# Reading an arginine-rich surface: a minibinder for an SsgA family regulator

Arginine is the signature residue of this site on the SsgA family sporulation/cell division regulator from Pseudonocardia sp. EV170527-09. Its charged side chain recurs along the target's strands and on a neighboring helix, with prolines and small nonpolar residues between. All structures and binding effects here are computed, and none of the binders has been made or assayed.

Target sequence: MPPSPATPMPKTGDLMPTHGNRRSRVTGLLGSSRCDLAAHHLHPDGRTMPITVRMLWQPRDSAVVTTWFPELVQGPVWFLSVELLAAGCDAPAGLGDVSLIPHPHNPQRAELILVGDSGRACLSLPLPPLRRFLARVPGEHAPEARR

Starting minibinder, 94 residues: MLAKIEKLELVFEAEDGKDAAFNLEASDDDKDYDLKVWVYKDENGNPGIITVFNEDGEAVIYYDVKKDEIELNEDDDFDVDIDELVDKIKELLQ

Here is the predicted structure of the unmutated complex.
């Protein structure tokens, strides 16, 4: 069972630059992958606010994409199913507190709906980088390609 | 290699003053770039976090101004003089 959405995720490695260097390339350990998506939080009153959505996939927890908001100091961490995200890119998909729904009129966007203790959040996400990120998650070759 | 900043244009500034968005045109020897820049201000109204997104909406630079730490995307070659970018951002937000 994944931890609750309100449980802080350890922020190891993916926000920490290499010591001594002003610049670093974001790389995960042991084949991990990260992407940052330009999202918009859609408020019920019609306001939209830009917010970065950071997604991290790790081989040790291969069914899950850890998702959070780096601009928020103590923002929530979500554990999203790889299968849900992949399905939701092509057609409405939902499981429990999470739904991903392609925009009916704009094929470049999808709506991520998160239902937590403090209410419902609706985030418009760009699909092309999300699809590229999910394509980097190992498929049929990872467990069989031990060469 | 750092791309040259060709144009930076303020697109949006929030009514509460907490964030702003820009269009960035840049170029290097190999190609031209059309990028989006988001600025999250700190408690003093200065730029605190600057994120540069490619045209598809994926970040290619994440810059924490206070820590002076620049994170570059593993799969993208884009880079820019961050100090020049910050200076131009500050000029447009005056």

In the starting model, binder strand 5 forms backbone hydrogen bonds with target D36 and A38, and strand 6 with target R22, S24 and V26. Each design makes one binder substitution in the current lead, initially this starting sequence.

## E58D

E58D is computed to be strongly unfavorable. Binder E58, on strand 5, lies against target P129 and forms a salt bridge with target R132, whereas the aspartate variant cannot be placed reliably. The charge is unchanged, so the missing methylene may be needed for reach.

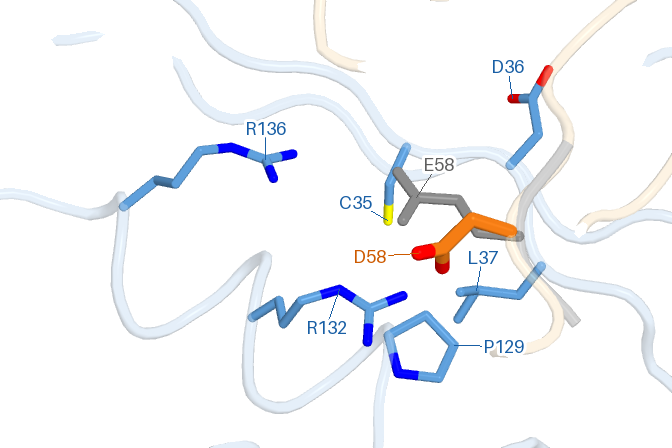
E58D overlaid on the lead's pose near target P129 and R132, with the old side chain gray, the new one orange and target residues blue. Only one of the repeated predictions is pictured each time, with dashes for its possible hydrogen bonds; the discussion ignores those that don't recur across predictions.

## Y40H

With Y40H, the modelled interface deteriorates sharply. Binder Y40, on strand 3, rests against target E71. Histidine yields no dependable binding mode, perhaps because its smaller, more polar ring covers this surface poorly.

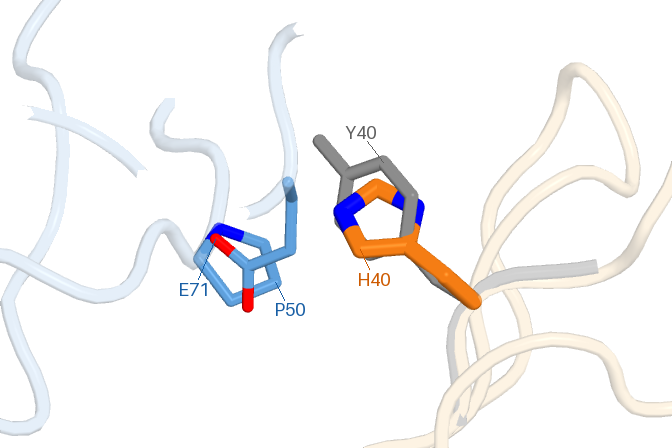
Y40H overlaid on the lead's pose beside target P50 and E71.

## F53M

F53M is computed to be highly unfavorable. The ring of binder F53, on strand 4, covers target A38, and with methionine the binder's placement becomes uncertain. A flexible chain may be a poor replacement for a flat, rigid face.

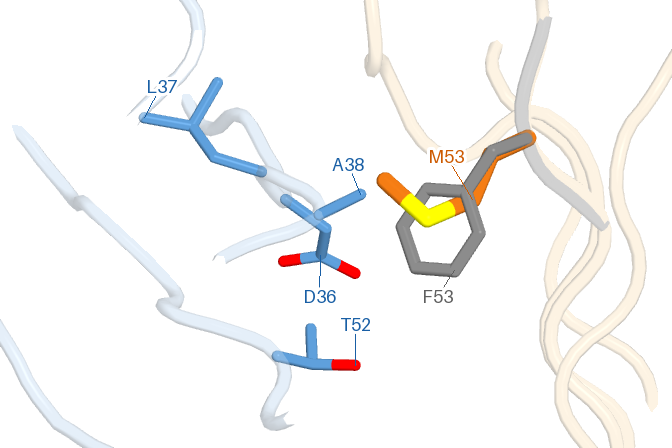
F53M overlaid on the lead's pose near target L37 and A38.

## E71S

The modelled interface deteriorates greatly with E71S. Binder E71, on strand 6, touches target V26 and forms salt bridges with target R34 and R54. Serine is short and neutral, which plausibly explains why no convincing complex emerges.

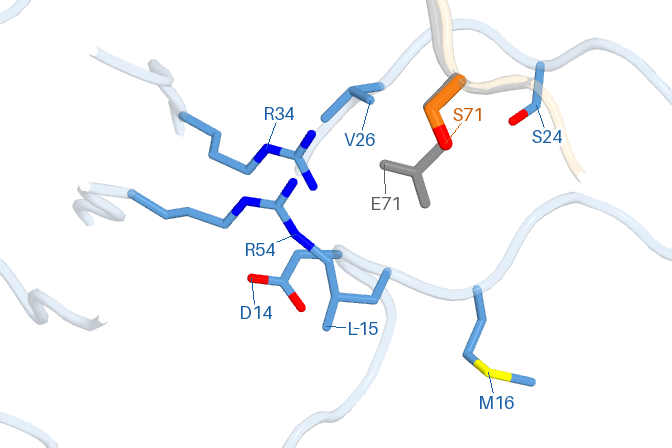
E71S overlaid on the lead's pose near target V26, R34 and R54.

## V80D

V80D is computed to be very unfavorable. Binder V80, in a loop, makes a backbone hydrogen bond with target R23, while aspartate keeps no stable contact. Binder D68, D79 and D83 gain interactions with R23, but binder D68 and I70 lose interactions with target R22. Valine may help hold this region in register.

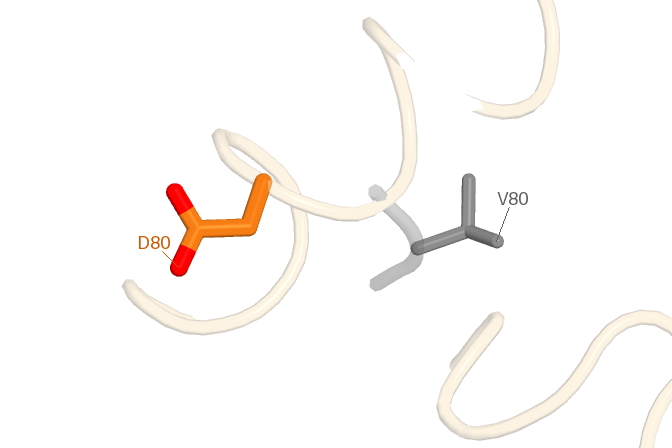
V80D with the earlier binder overlaid on the new pose and no target residue close enough to show.

## E71P

For E71P, the modelled interface deteriorates severely, and no trustworthy arrangement is found. Proline removes the binder carboxylate that bridges target R34 and R54. It also tends to distort strands, a likely added cost between binder I70 and L72, which both pair with the target backbone.

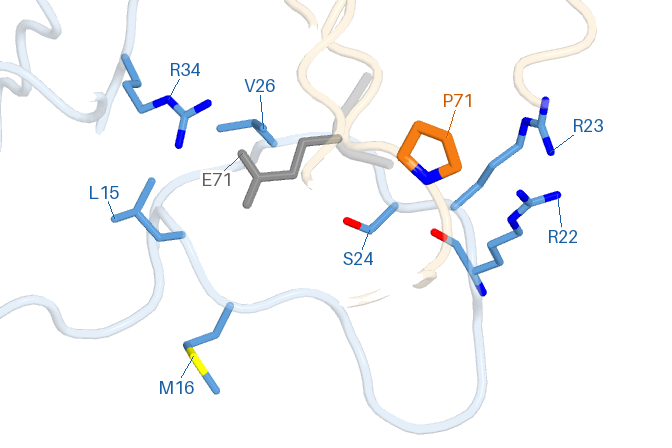
E71P overlaid on the lead's pose near target S24, V26 and R34.

## L2M

L2M is computed to be strongly unfavorable. Binder L2, near the N-terminus, only grazes target R23, and methionine makes no lasting contact. So small a difference in contacts does not explain the result.

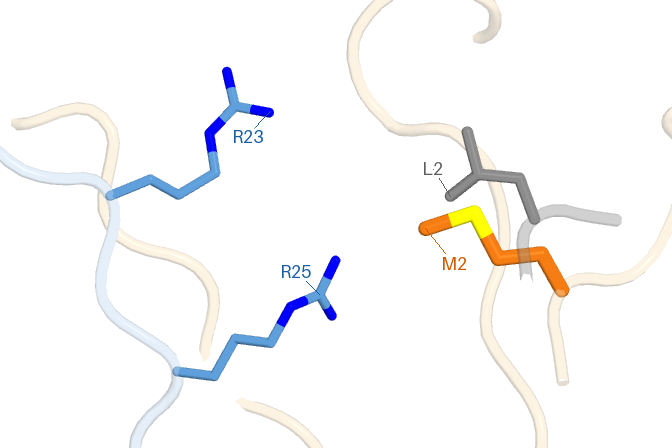
L2M near target R23 and R25.

## I70E

The modelled interface deteriorates steeply with I70E, leaving the binding mode unresolved. Binder I70, on strand 6, lies against target R22 and R23 and forms backbone hydrogen bonds with target R22 and S24. Although glutamate complements arginine in charge, isoleucine's nonpolar bulk and preference for strands probably matter more here.

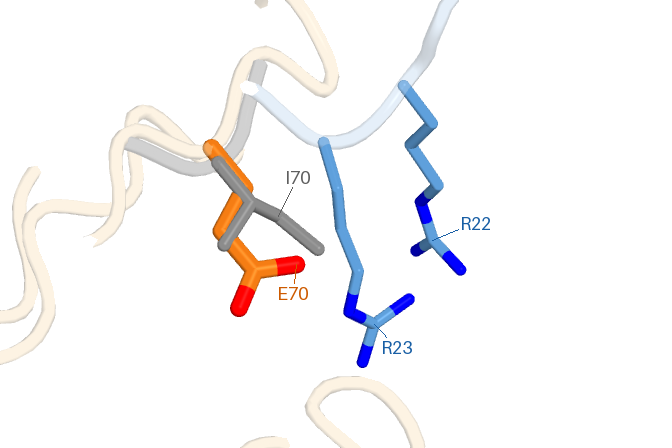
I70E overlaid on the lead's pose beside target R22 and R23.

## N54D

N54D is computed to be highly unfavorable. Binder N54, on strand 4, just brushes target R132, yet the aspartate variant has no reliable placement. The contacts offer no clear cause, though the added charge might repel binder D56 and E58.

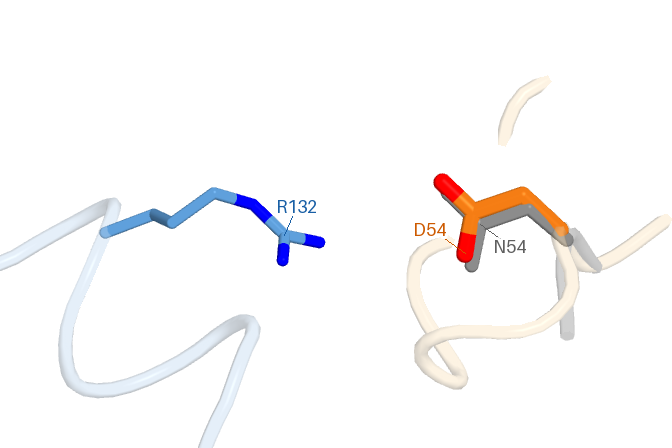
N54D overlaid on the lead's pose near target R132.

## Y40F

With Y40F, the modelled interface improves. Binder F40 keeps tyrosine's contact with target E71 and adds one with target P50. Together with the histidine result, this suggests a preference for a nonpolar ring, which suits proline's hydrocarbon surface. This design becomes the current lead.

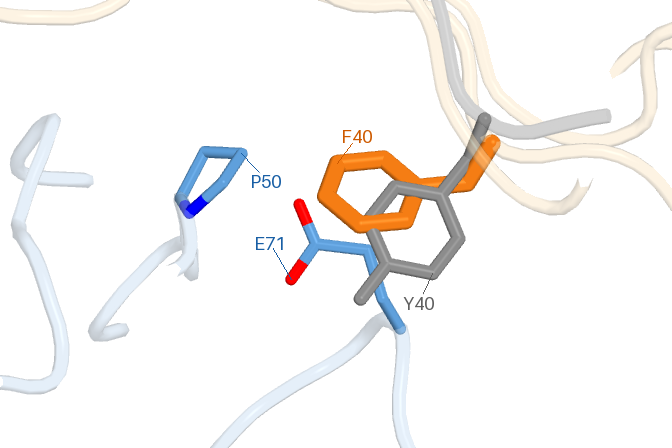
Y40F beside target P50 and E71.

## V80A

V80A is computed to be very unfavorable. The loop's hydrogen bond with target R23 disappears, the binder shifts, and binder D68 and I70 lose interactions with target R22. Since alanine and aspartate disturb the same region, valine's branched, nonpolar shape probably supports the local structure.

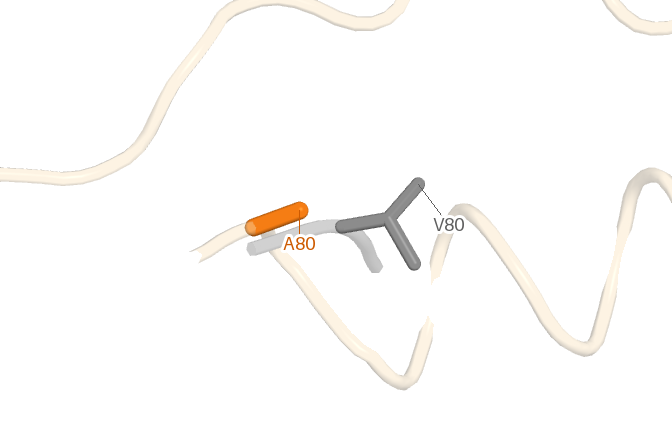
V80A, with no target residue close enough to show.

## F40P

The modelled interface deteriorates drastically with F40P. Binder F40 spans target P50 and E71, whereas the proline variant settles into no credible complex. Proline lacks the broad aromatic face and may also disrupt strand 3.

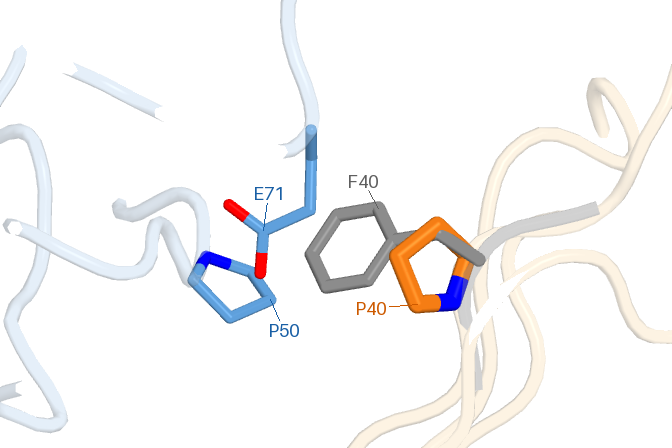
F40P overlaid on the lead's pose beside target P50 and E71.

## K67N

K67N is computed to be about neutral. Binder K67, in a loop, only skims target T12 and G13, and asparagine has no persistent contact. The position appears peripheral, and the current lead keeps its lysine.

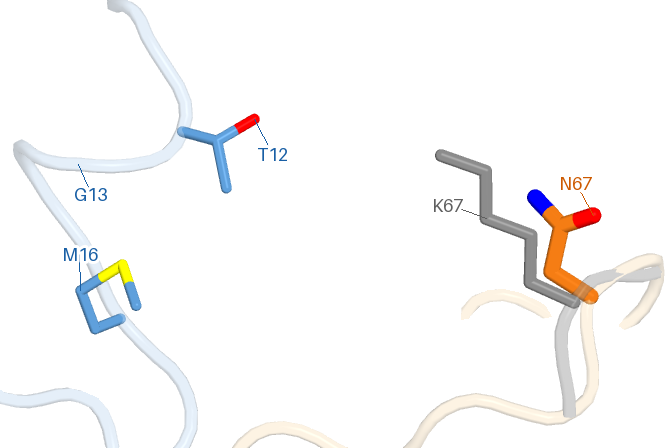
K67N near target T12, G13 and M16.

## I49Y

With I49Y, the modelled interface deteriorates substantially. Binder I49, on strand 4, sits against target E71. Tyrosine retains that contact, but the binder moves on the target, suggesting that the larger ring does not fit the original arrangement.

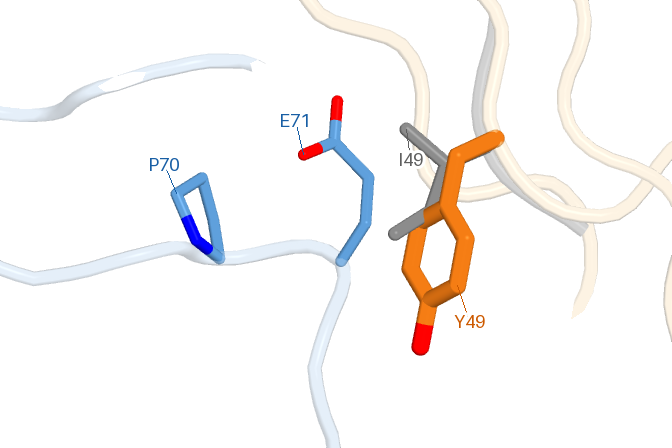
I49Y beside target P70 and E71.

## D19L

D19L is computed to be favorable. In the current lead, binder D19, on strand 2, touches target P50. Leucine keeps that contact, and binder F12 now meets P50 too. Replacing a charge with hydrocarbon likely gives the proline a better nonpolar surround. This design, carrying Y40F+D19L, becomes the current lead.

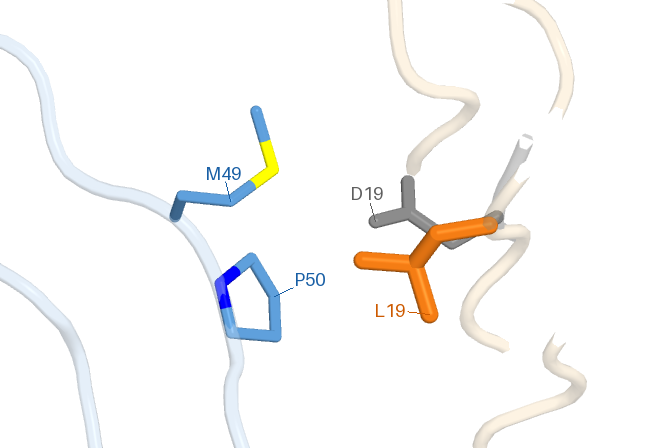
D19L beside target M49 and P50.

## E58R

E58R is computed to be strongly unfavorable, and the binder's position becomes uncertain. Arginine puts a positive charge where binder E58 pairs with target R132 and touches target P129. Alongside the aspartate result, this suggests that both negative charge and length matter.

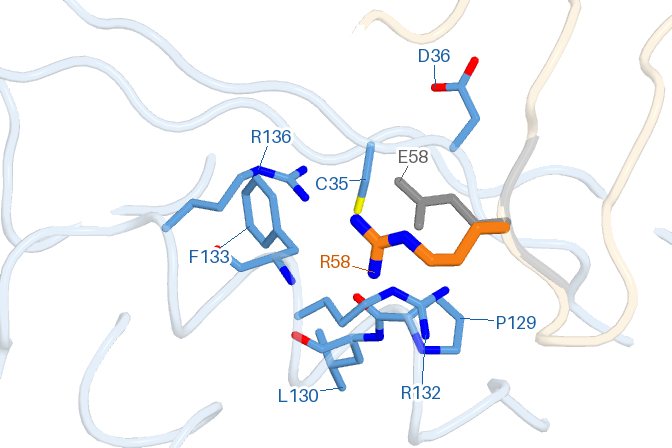
E58R overlaid on the lead's pose near target P129, R132 and R136.

## E71L

The modelled interface deteriorates with E71L, though less than with serine or proline. Binder L71 trades the salt bridges to target R34 and R54 for packing against target V26 and R34. Binder W38, F53 and D68 also lose interactions with target H40, L37 and R22, respectively. Nonpolar contact seems to compensate only partly for the charge.

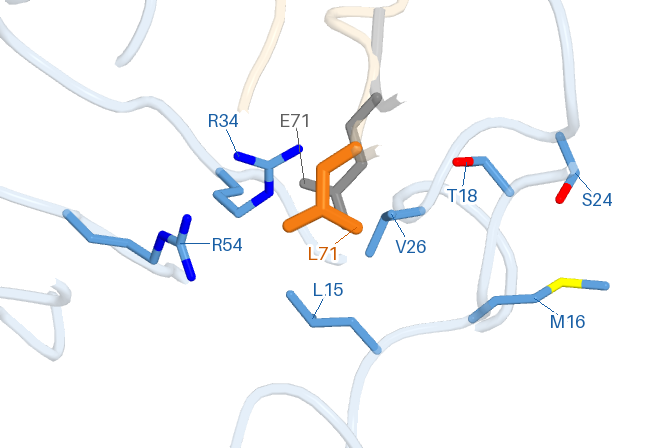
E71L near target V26, R34 and R54.

## The resulting design

The best design overall carries Y40F+D19L. It is computed to be much more favorable than the start, and its interface is predicted with confidence.

Final sequence: MLAKIEKLELVFEAEDGKLAAFNLEASDDDKDYDLKVWVFKDENGNPGIITVFNEDGEAVIYYDVKKDEIELNEDDDFDVDIDELVDKIKELLQ

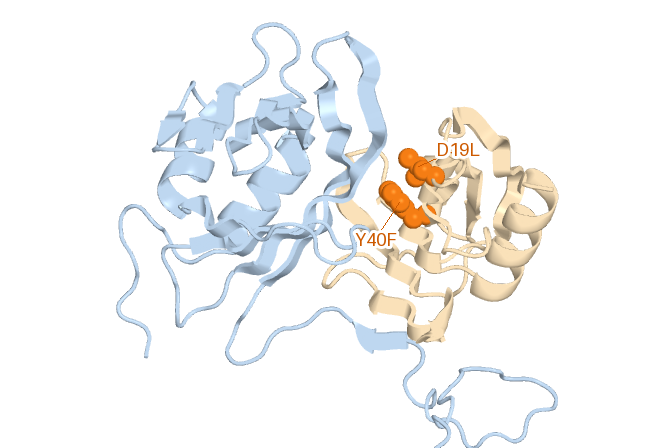
The final complex, with the target pale blue, the binder pale orange and the Y40F+D19L side chains as orange spheres.

## What the target asks of a binder

The predictions favor a binder that pairs with the target backbone along two strands, through binder G57 and A59 on one and I70 and L72 on the other. Branched, nonpolar side chains are preferred at binder 70 and 80, near target R22 and R23.

Negative charge is favored at particular places. Glutamate at binder 58 meets target R132, and glutamate at binder 71 bridges target R34 and R54. Binder D56, D68, D79 and D83 add salt bridges, although those positions were not varied.

Both predicted gains come from making the binder less polar around target P50. In the final model, binder F12, L19 and W38 contact that proline, while binder F40 is seen mainly against target E71. Phenylalanine is preferred at binder 40 and at 53, which covers target L37 and A38, and isoleucine is preferred to tyrosine at 49.

The predictions argue against proline at binder strand positions 40 and 71, against shortening or replacing the two key glutamates, and against adding acids merely because an arginine is near, as at binder 54, 70 and 80. They also favor keeping binder L2, for reasons its contacts do not reveal.